# Fitting an antibody to the surface of a bacterial ferritin

How does an antibody hold a surface where charged and nonpolar side chains lie close together? Nonpolar groups gain from being covered, while charged groups give up water only at a cost. That is the problem posed by the helices and adjoining loop of this site on a bacterial ferritin, an iron-storage protein.

The target sequence: MSKSDLPFHYSDKRISDKMEAALNEQMMTEAAQAQAYLALGSWAEVNNYDGVADFFYKHSAEERNHMFKFLEYINERGGEAKIGAIPAPRDNPSDLESCIEDIWQHELDNSRKIYALVDLALEERDWATFNFLQWFVKEQIEEEALIGDLRDKFSLASREKQDNQNFYSFDRDMSNASQSGEIPREKSLDE

The starting antibody Fv: VH: QVQLQQPGAELVKPGASVKVSCKASGYTYINPSIYWVKQRPGQGLEWIGRIYLVIELANYNQKFKGKATLTVDKSSSTAYMQLSSLTSEDSAVYYCAIYYSLPYYYDEYWGQGTSVTVSS VL: DIVMTQSQKFMSTSVGDRVSVTCKASQNIYRGLAWYQQKPGQSPKALIYSASNRFSGVPDRFTGSGSGTDFTLTISNVQSEDLAEYFCQQYYSETYTFGAGTKLELK

Co-folded model of the target and the binder:
């Protein structure tokens, strides 16, 4: 089966130059986030936060899949996904609390980037891209909820930090979240 | 080497508008932000808002909504801040800063500032 | 808006000393705090993010600490080039706010 058997010409671009550029930048953002979460997973493992490490490793893989969703969409619409350089992750976190707060702020920022792509799609009446982006809108709602709950539960554990059992319970809850895709609400800090 | 270039000074009349540029160079960031800060003589710093260089999404401090408008020209990596309906209260040094963050990754660099003087 | 209070406007020190600049937030900002250095006639330079993490190229003598509402920037073994104004800034909320600054002066 050759390309000449297809119902349309693949050289036709079905997204604007502006949308193609914006989608490419977001694709590379997802790739850079995957690399950063991988580095955080390694840091957590070295510091014996095995549950946290497992969560970060799986989250890194999820961000990589997000990159591929953008890549495939750009190419499908007759654009060109352009793979660029990914910056090296920075120094390791000084502690788990600072790590959690940073990823919370980052997830809020990523949601804004996704919303800007939706706004551009609406402005251009690009309904296919609008529909494609709805998956990421839902994903960001879930990401914010997950990381927000994590931050709140860690804040409670920190106020009781003279009790090391709260930190071990928190680490176990992180391991459970990586397996299920969400932090167990009823079991996290009460165990 | 990351650099932000701003004009040194702008002299403007009350009631007019001014557009301050901030040209970024030497960065390898994927989708960095530019944010703007106001500093009046002998006073602290006020955050005005931010804008992404690629997506052109702006967020504003509520205090500056209607006063400041942030835009970008991605092709030249230049951010702009327009101040409207200028009064003496707008006389200040205005800085732009570029920042880029990922999970537990943060870089930030500042321009040299633009001195805006509103005088009749 | 979250108010950031630096209670000391001026602090006197000598080269080699240890000095601490304090900052208090009007509400819990967790660790969403940065520290900046500004020398006369210059733009601010970022020193610390997430309350305790040094930016690249910042000397080890600068350390940040604290969480919640009370934060401290400590400069050990003060050098003459450290004589500047220091600002805290919260970025926990969507609207960033700065402290009024603390000037570090030579005795």
């Amino acid at each position: 089966m050759s390309k000449s058997d297809l119902p349309f010409h693949y050289s036709d671009k079905r997204i604007s130059d502006k949308m193609e550029a914006a989608l490419n930048e977001q694709m590379m953002t997802e790739a850079a986030q995957a690399q950063a979460y991988l580095a955080l997973g390694s840091w957590a493992e070295v510091n014996n936060y095995d549950g946290v490490a497992d969560f970060f490793y799986k989250h890194s893989a999820e961000e990589r899949n997000h990159m591929f969703k953008f890549l495939e969409y750009i190419n499908e619409r007759g654009g060109e996904a352009k793979i660029g350089a990914i910056p090296a992750p920075r120094d390791n976190p000084s502690d788990l609390e600072s790590c959690i707060e940073d990823i919370w702020q980052h997830e809020l920022d990523n949601s804004r980037k996704i919303y800007a792509l939706v706004d551009l799609a609406l402005e251009e009446r690009d309904w296919a891209t609008f529909n494609f982006l709805q998956w990421f809108v839902k994903e960001q709602i879930e990401e914010e909820a997950l990381i927000g709950d994590l931050r709140d539960k860690f804040s409670l554990a920190s106020r009781e930090k003279q009790d090391n059992q709260n930190f071990y319970s928190f680490d176990r809850d992180m391991s459970n979240a990586s397996q299920s895709g969400e932090i167990p609400r009823e079991k996290s800090l009460d165990e | 080497q990351v650099q932000l270039q701003q004009p040194g000074a702008e002299l403007v009349k009350p009631g007019a508008s001014v557009k301050v540029s901030c040209k970024a160079s030497g960065y390898t960031y994927i989708n960095p932000s530019i944010y703007w800060v106001k500093q009046r003589p002998g006073q602290g710093l006020e955050w005005i808002g931010r804008i992404y260089l690629v997506i052109e999404l702006a967020n504003y401090n509520q205090k500056f909504k209607g006063k400041a408008t942030l835009t970008v020209d991605k092709s030249s990596s230049t951010a702009y801040m327009q101040l409207s309906s200028l009064t003496s209260e707008d006389s200040a040094v205005y800085y732009c800063a570029i920042y880029y963050s990922l999970p537990y990754y943060y870089d930030e660099y500042w321009g040299q500032g633009t001195s805006v003087t509103v005088s009749s | 808006d979250i108010v950031m209070t630096q209670s000391q406007k001026f602090m006197s020190t000598s080269v080699g000393d240890r000095v601490s600049v304090t900052c208090k937030a009007s509400q819990n900002i967790y660790r969403g705090l940065a520290w900046y250095q500004q020398k006369p006639g210059q733009s601010p330079k970022a020193l610390i993010y997430s309350a305790s993490n040094r930016f690249s190229g910042v000397p080890d003598r600068f350390t940040g600490s604290g969480s919640g509402t009370d934060f401290t920037l400590t400069i050990s073994n003060v050098q003459s080039e450290d004589l500047a104004e220091y600002f805290c800034q919260q970025y926990y909320s969507e609207t960033y706010t700065f402290g009024a600054g603390t000037k570090l002066e030579l005795k």

Antibody residues are marked HC (heavy chain) or LC (light chain) and numbered sequentially along each chain; unmarked residues are ferritin's. Each step alters the parent, the best design so far. All structures and binding effects here are computed, and only experiment could confirm them.

## 1. HC Y105R/LC S50R

What do HC Y105R/LC S50R do to binding? They are predicted to impair it.

These substitutions put positive charge into CDR-H3 and CDR-L2. Neither the starting antibody nor this variant can be placed reliably on ferritin, so no contacts explain the result, and neither arginine can be singled out. Both are discarded.

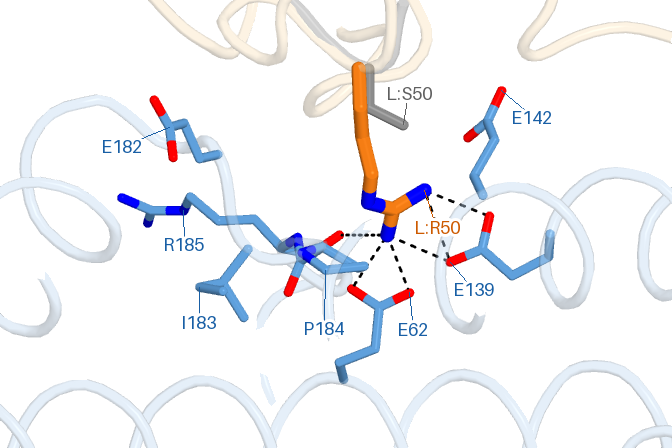
LC S50R, with the old binder overlaid on the new pose near Glu62, Glu139, Glu142 and Arg185 (old side chain gray, new orange, target blue). Each close-up shows one of several predicted models, with close polar atoms joined by dashes; a bond that most other predictions lack is treated as absent in the text.

## 2. LC G32A

Does LC G32A weaken or strengthen binding? It strengthens it, by prediction.

With glycine at this CDR-L1 position, the pose is uncertain. With alanine, the antibody can be placed, and the new methyl group grazes Glu101 and Gln105. Such light contact seems a thin explanation, so alanine may also help by restricting a flexible backbone. This variant becomes the parent.

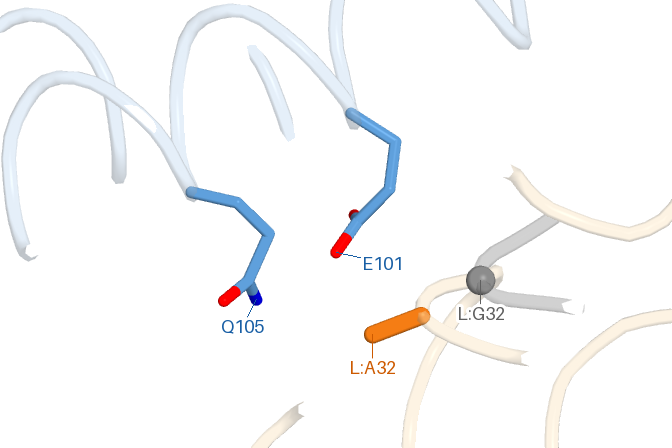
LC G32A beside Glu101 and Gln105.

## 3. LC N53R

Can you tell whether LC N53R compromises binding? Yes, predicted binding is compromised.

LC Asn53, in CDR-L2, lies lightly against Ser94 and Ser98. With arginine there, the model no longer settles on a dependable pose. A long, charged side chain may fit poorly beside these small polar residues. Asparagine stays.

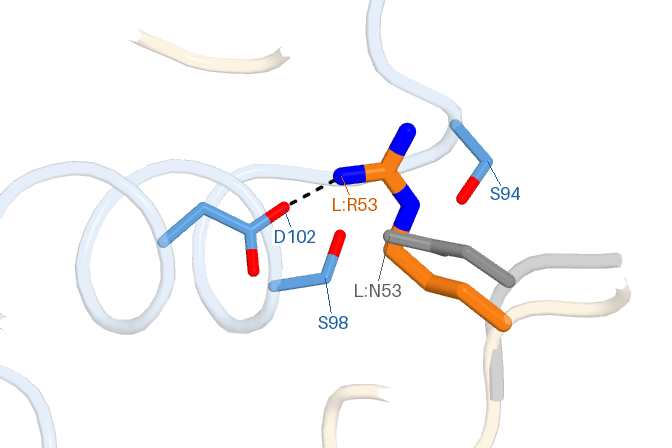
LC N53R with Ser94, Ser98 and Asp102.

## 4. HC P103L

How would you characterise the outcome of HC P103L? As improved binding in the model.

HC Pro103, in CDR-H3, rests against Gln33, Ala36, Tyr37 and His106. Leucine leaves Gln33, keeps the others, and reaches Leu40, Asp102 and Ile103. Its longer side chain probably fills this largely hydrophobic recess better.

Next door, HC Tyr104 gains a backbone-to-backbone hydrogen bond with Arg90 and loses its bond to the Ser94 backbone. HC Ile30 also leaves Thr29, and HC Leu102 leaves Gln33. The substitution is carried forward.

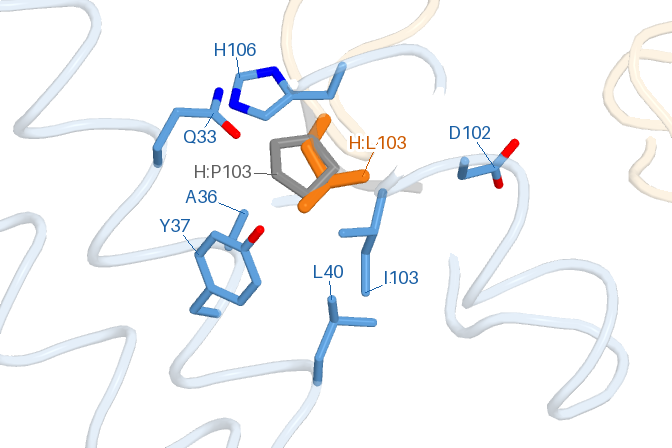
HC P103L among Ala36, Tyr37, Leu40, Ile103 and His106.

## 5. HC L103V

And HC L103V, what does it do to binding? It is predicted to impair it severely.

Leucine's contacts, from Ala36 across to His106, give way to an uncertain pose. Valine is also hydrophobic, but it is shorter and branches next to the backbone. Since proline also does worse than leucine, reach and shape appear to matter here. The parent keeps leucine.

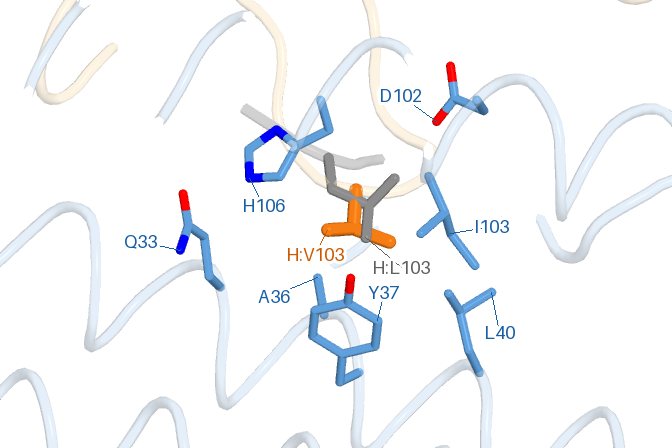
HC L103V with Ala36, Tyr37, Leu40, Ile103 and His106.

## 6. HC Y104K

Does HC Y104K weaken or strengthen binding? It greatly weakens predicted binding.

HC Tyr104 lies against Leu40, Asp91, Pro93 and Asp102, hydrogen-bonding to Asp102 and pairing its backbone with that of Arg90. The nearby aspartates might seem to invite lysine, yet no trustworthy pose remains. A charged group may be too costly to bury beside Leu40. Lysine is dropped.

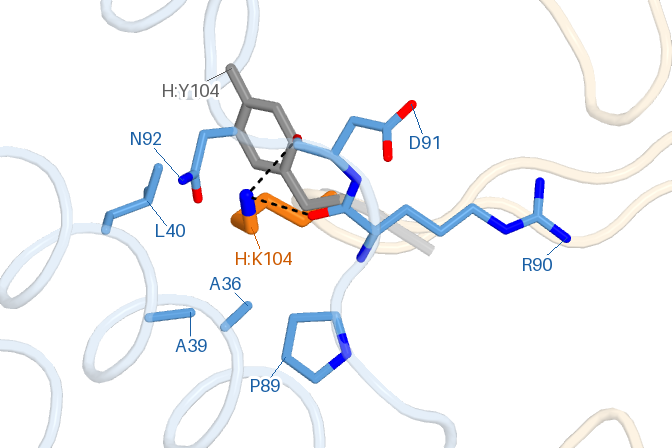
HC Y104K near Leu40, Pro89, Arg90 and Asp91.

## 7. HC L102Q/Y104L

Do HC L102Q/Y104L compromise binding? They don't; they are expected to strengthen it.

HC Gln102 meets Ala32, where leucine met Thr29. HC Leu104 gives up tyrosine's hold on Asp102, keeps Leu40, Asp91 and Pro93, and adds Pro89. Its backbone now bonds to those of both Arg90 and Asp91. Elsewhere, HC Ile55 gains Leu120 and a backbone hydrogen bond to Lys18, while HC Asn31 loses one to Glu25.

A compact nonpolar side chain plausibly suits the space between Leu40 and the loop, but this step cannot divide the credit. Both substitutions pass into the parent.

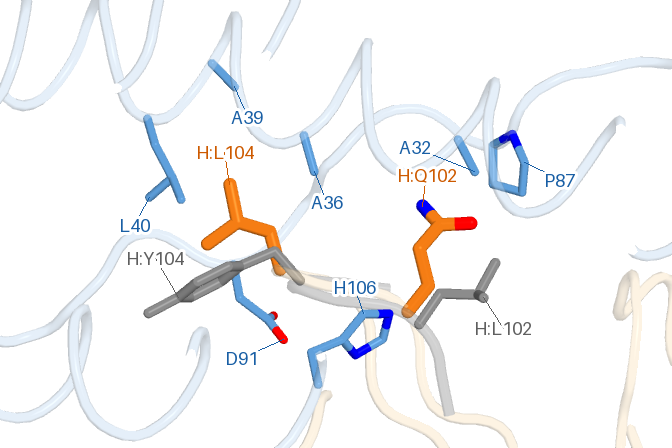
HC L102Q/Y104L with Ala32, Ala36, Leu40, Pro87 and Asp91.

## 8. LC N53R

How would you characterise LC N53R on the present parent? Computed binding is impaired.

LC Asn53 now hydrogen-bonds to Ser94. Arginine trades that for a salt bridge with Asp102, and HC Ile55 loses touch with Leu117. An exposed salt bridge competes with water and may not repay those losses. Arginine has fared worse on both parents, and asparagine is retained.

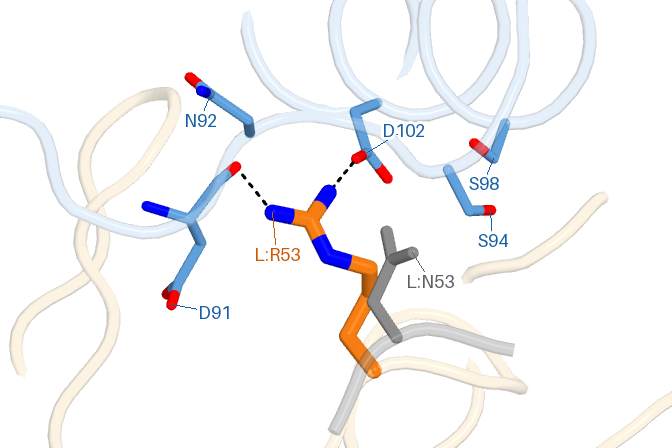
LC N53R near Asp91, Ser94, Ser98 and Asp102.

## 9. HC Y100V

What does HC Y100V do to binding? It improves it, according to the model.

HC Tyr100, in CDR-H3, only brushes Pro87, and valine makes no lasting contact with ferritin. The gains lie elsewhere: the HC Ser101 backbone bonds to Lys113, LC Tyr30 meets Trp104, and LC Arg31 forms a salt bridge with Asp102. Meanwhile, HC Leu103 and LC Ser50 lose their contacts with Asp102, and HC Ile55 loses its bond to Lys18.

Removing the bulky ring perhaps lets the antibody's loops seat differently. Valine is adopted.

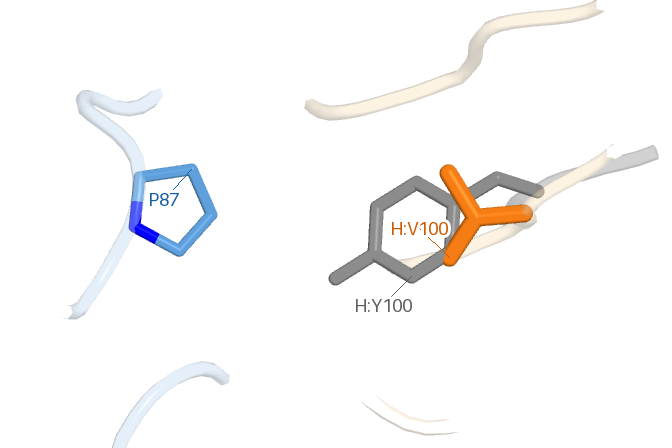
HC Y100V beside Pro87.

## 10. HC Y105E

Does HC Y105E weaken or strengthen binding? The prediction is a large weakening.

HC Tyr105 lies against Pro87 and Arg90. Glutamate keeps only Pro87 and forms no salt bridge with the arginine, suggesting that a broad ring serves better here than an opposite charge. In addition, HC Arg50 comes near the like-charged Arg112, LC Tyr30 leaves Trp104, and the HC Ser101 backbone switches from Lys113 to His106. The parent is unchanged.

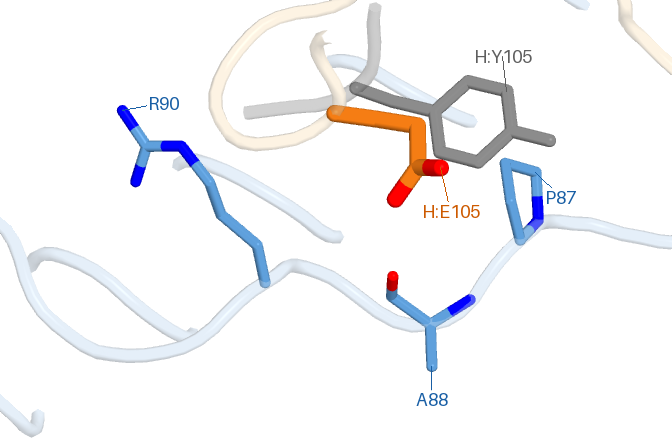
HC Y105E with Pro87, Ala88 and Arg90.

## 11. LC Y96W

Is binding compromised by LC Y96W? No, predicted binding is about the same.

Neither ring at this CDR-L3 position touches ferritin consistently. HC Ile55 regains its bond to Lys18, and LC Tyr30 shifts from Trp104 to Glu101. The links from HC Ser101 to Lys113 and from LC Arg31 to Asp102 disappear, so these contacts seem replaceable despite arriving with the gain in step 9. Tyrosine stays.

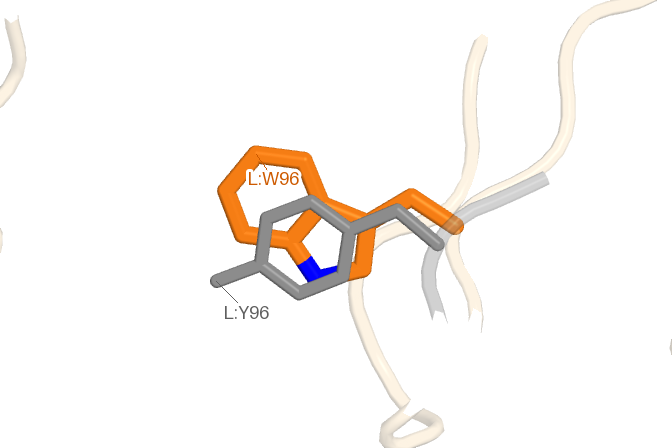
LC Y96W, with no target residue close enough to be drawn.

## 12. HC Q102L

How would you describe the outcome of HC Q102L? Binding is essentially unchanged in the model.

Glutamine skims Ala32, Pro87 and His106. Leucine does likewise and also brushes Thr29 and Lys113, so the position appears tolerant. Because this reverses one substitution from step 7 at no clear cost, HC Y104L probably supplied that gain, although the parent has changed since. Glutamine remains.

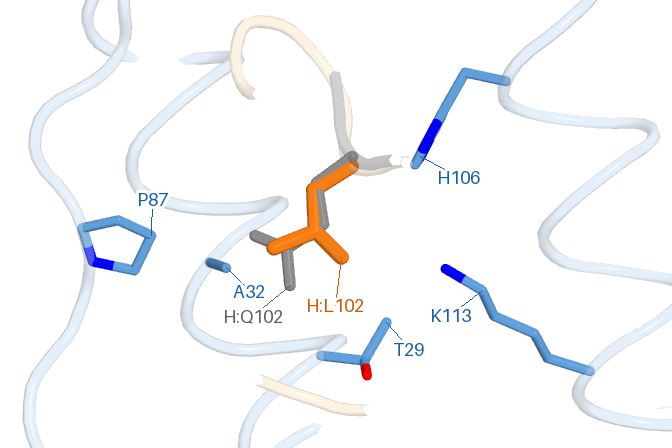
HC Q102L with Thr29, Ala32, Pro87, His106 and Lys113.

## 13. HC L104H/Y105F

What becomes of binding with HC L104H/Y105F? It is predicted to suffer badly.

Histidine keeps leucine's contacts with Leu40, Pro89 and the Arg90 backbone. It loses Ala36, reaches Asn92 and Pro93, and bonds to the Asp91 backbone. Phenylalanine preserves tyrosine's contacts with Pro87 and Arg90. Further off, HC Tyr106 loses its backbone bond to Arg90, LC Tyr30 leaves Trp104 and Arg151, and HC Arg50 pairs with Asp109 but approaches Arg112.

The polar histidine is a plausible cause, though the missing tyrosine hydroxyl cannot be excluded. Neither substitution is kept.

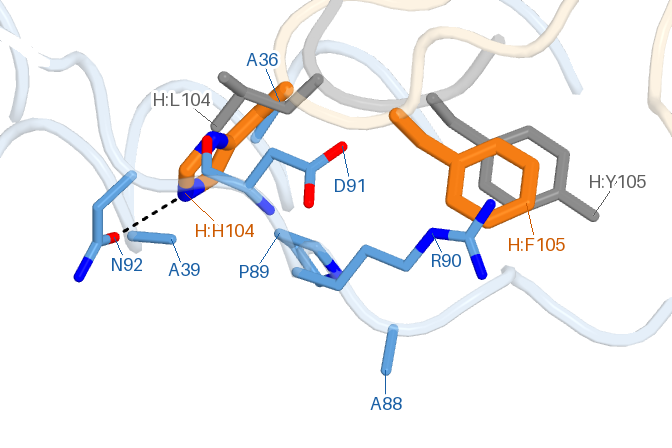
HC L104H/Y105F near Ala36, Pro89, Arg90, Asp91 and Asn92.

## 14. HC P32L/Y52N

Do HC P32L/Y52N weaken or strengthen binding? They weaken computed binding sharply.

In CDR-H1, HC Pro32 just reaches Glu25, whereas leucine forms a backbone hydrogen bond to it. In CDR-H2, HC Tyr52 covers Ala116, whereas asparagine only grazes Glu25. LC Tyr30 also loses Trp104 and Arg151, and the salt bridge from LC Arg31 to Asp102 breaks. Losing the aromatic cover, the proline's rigidity, or both could be responsible. The pair is set aside.

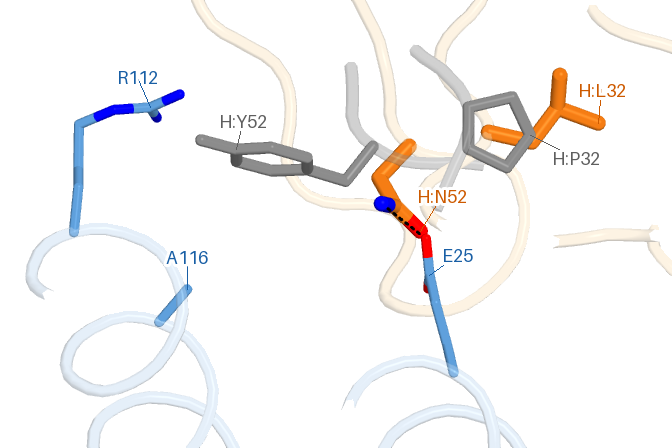
HC P32L/Y52N with Glu25, Arg112 and Ala116.

## 15. HC L57H

Does HC L57H compromise binding? No, it is expected to remain about level.

HC Leu57, in CDR-H2, rests on Asp119. Histidine adds a hydrogen bond to that residue and touches Ala116, while HC Ile55 takes over from HC Val54 against Ala22. The new bond may merely replace one with water. Leucine is retained.

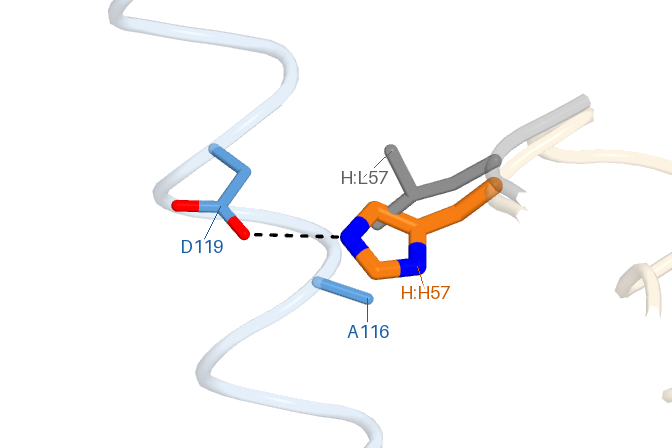
HC L57H beside Ala116 and Asp119.

## What this target wants

The best design comes from step 9 and carries LC G32A and HC Y100V/L102Q/P103L/Y104L. It is predicted to bind far better than the start, with a confidently modelled interface.

Its sequence: VH: QVQLQQPGAELVKPGASVKVSCKASGYTYINPSIYWVKQRPGQGLEWIGRIYLVIELANYNQKFKGKATLTVDKSSSTAYMQLSSLTSEDSAVYYCAIYVSQLLYYDEYWGQGTSVTVSS VL: DIVMTQSQKFMSTSVGDRVSVTCKASQNIYRALAWYQQKPGQSPKALIYSASNRFSGVPDRFTGSGSGTDFTLTISNVQSEDLAEYFCQQYYSETYTFGAGTKLELK

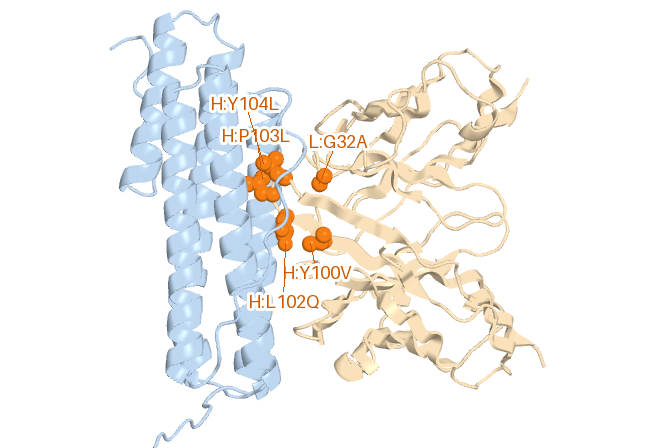
The final complex, with ferritin pale blue, the binder pale orange, and side chains that differ from the start as orange spheres.

The predictions favor a hydrophobic CDR-H3 at the heart of the interface. Leucine at HC 103 fills the recess lined by Ala36, Tyr37, Leu40, Ile103 and His106. Leucine at HC 104 sits between Leu40 and Pro89, its backbone paired with that of Arg90, and tyrosine at HC 105 lies against Pro87 and Arg90. They also favor valine over tyrosine at HC 100, and alanine over glycine at LC 32, against Gln105.

Around this core, HC Tyr52, Val54 and Ile55 cover nonpolar helix surface, while HC Glu56, LC Arg31 and LC Glu94 pair with Lys18, Asp102 and Arg112, respectively. None of these is tested alone. HC 57, HC 102 and LC 96 tolerate the alternatives tried.

The predictions argue against shortening HC Leu103, placing lysine at HC 104 or glutamate at HC 105, and putting arginine at LC 53. At this site, they reward well-fitted nonpolar side chains more consistently than added charges or side-chain hydrogen bonds.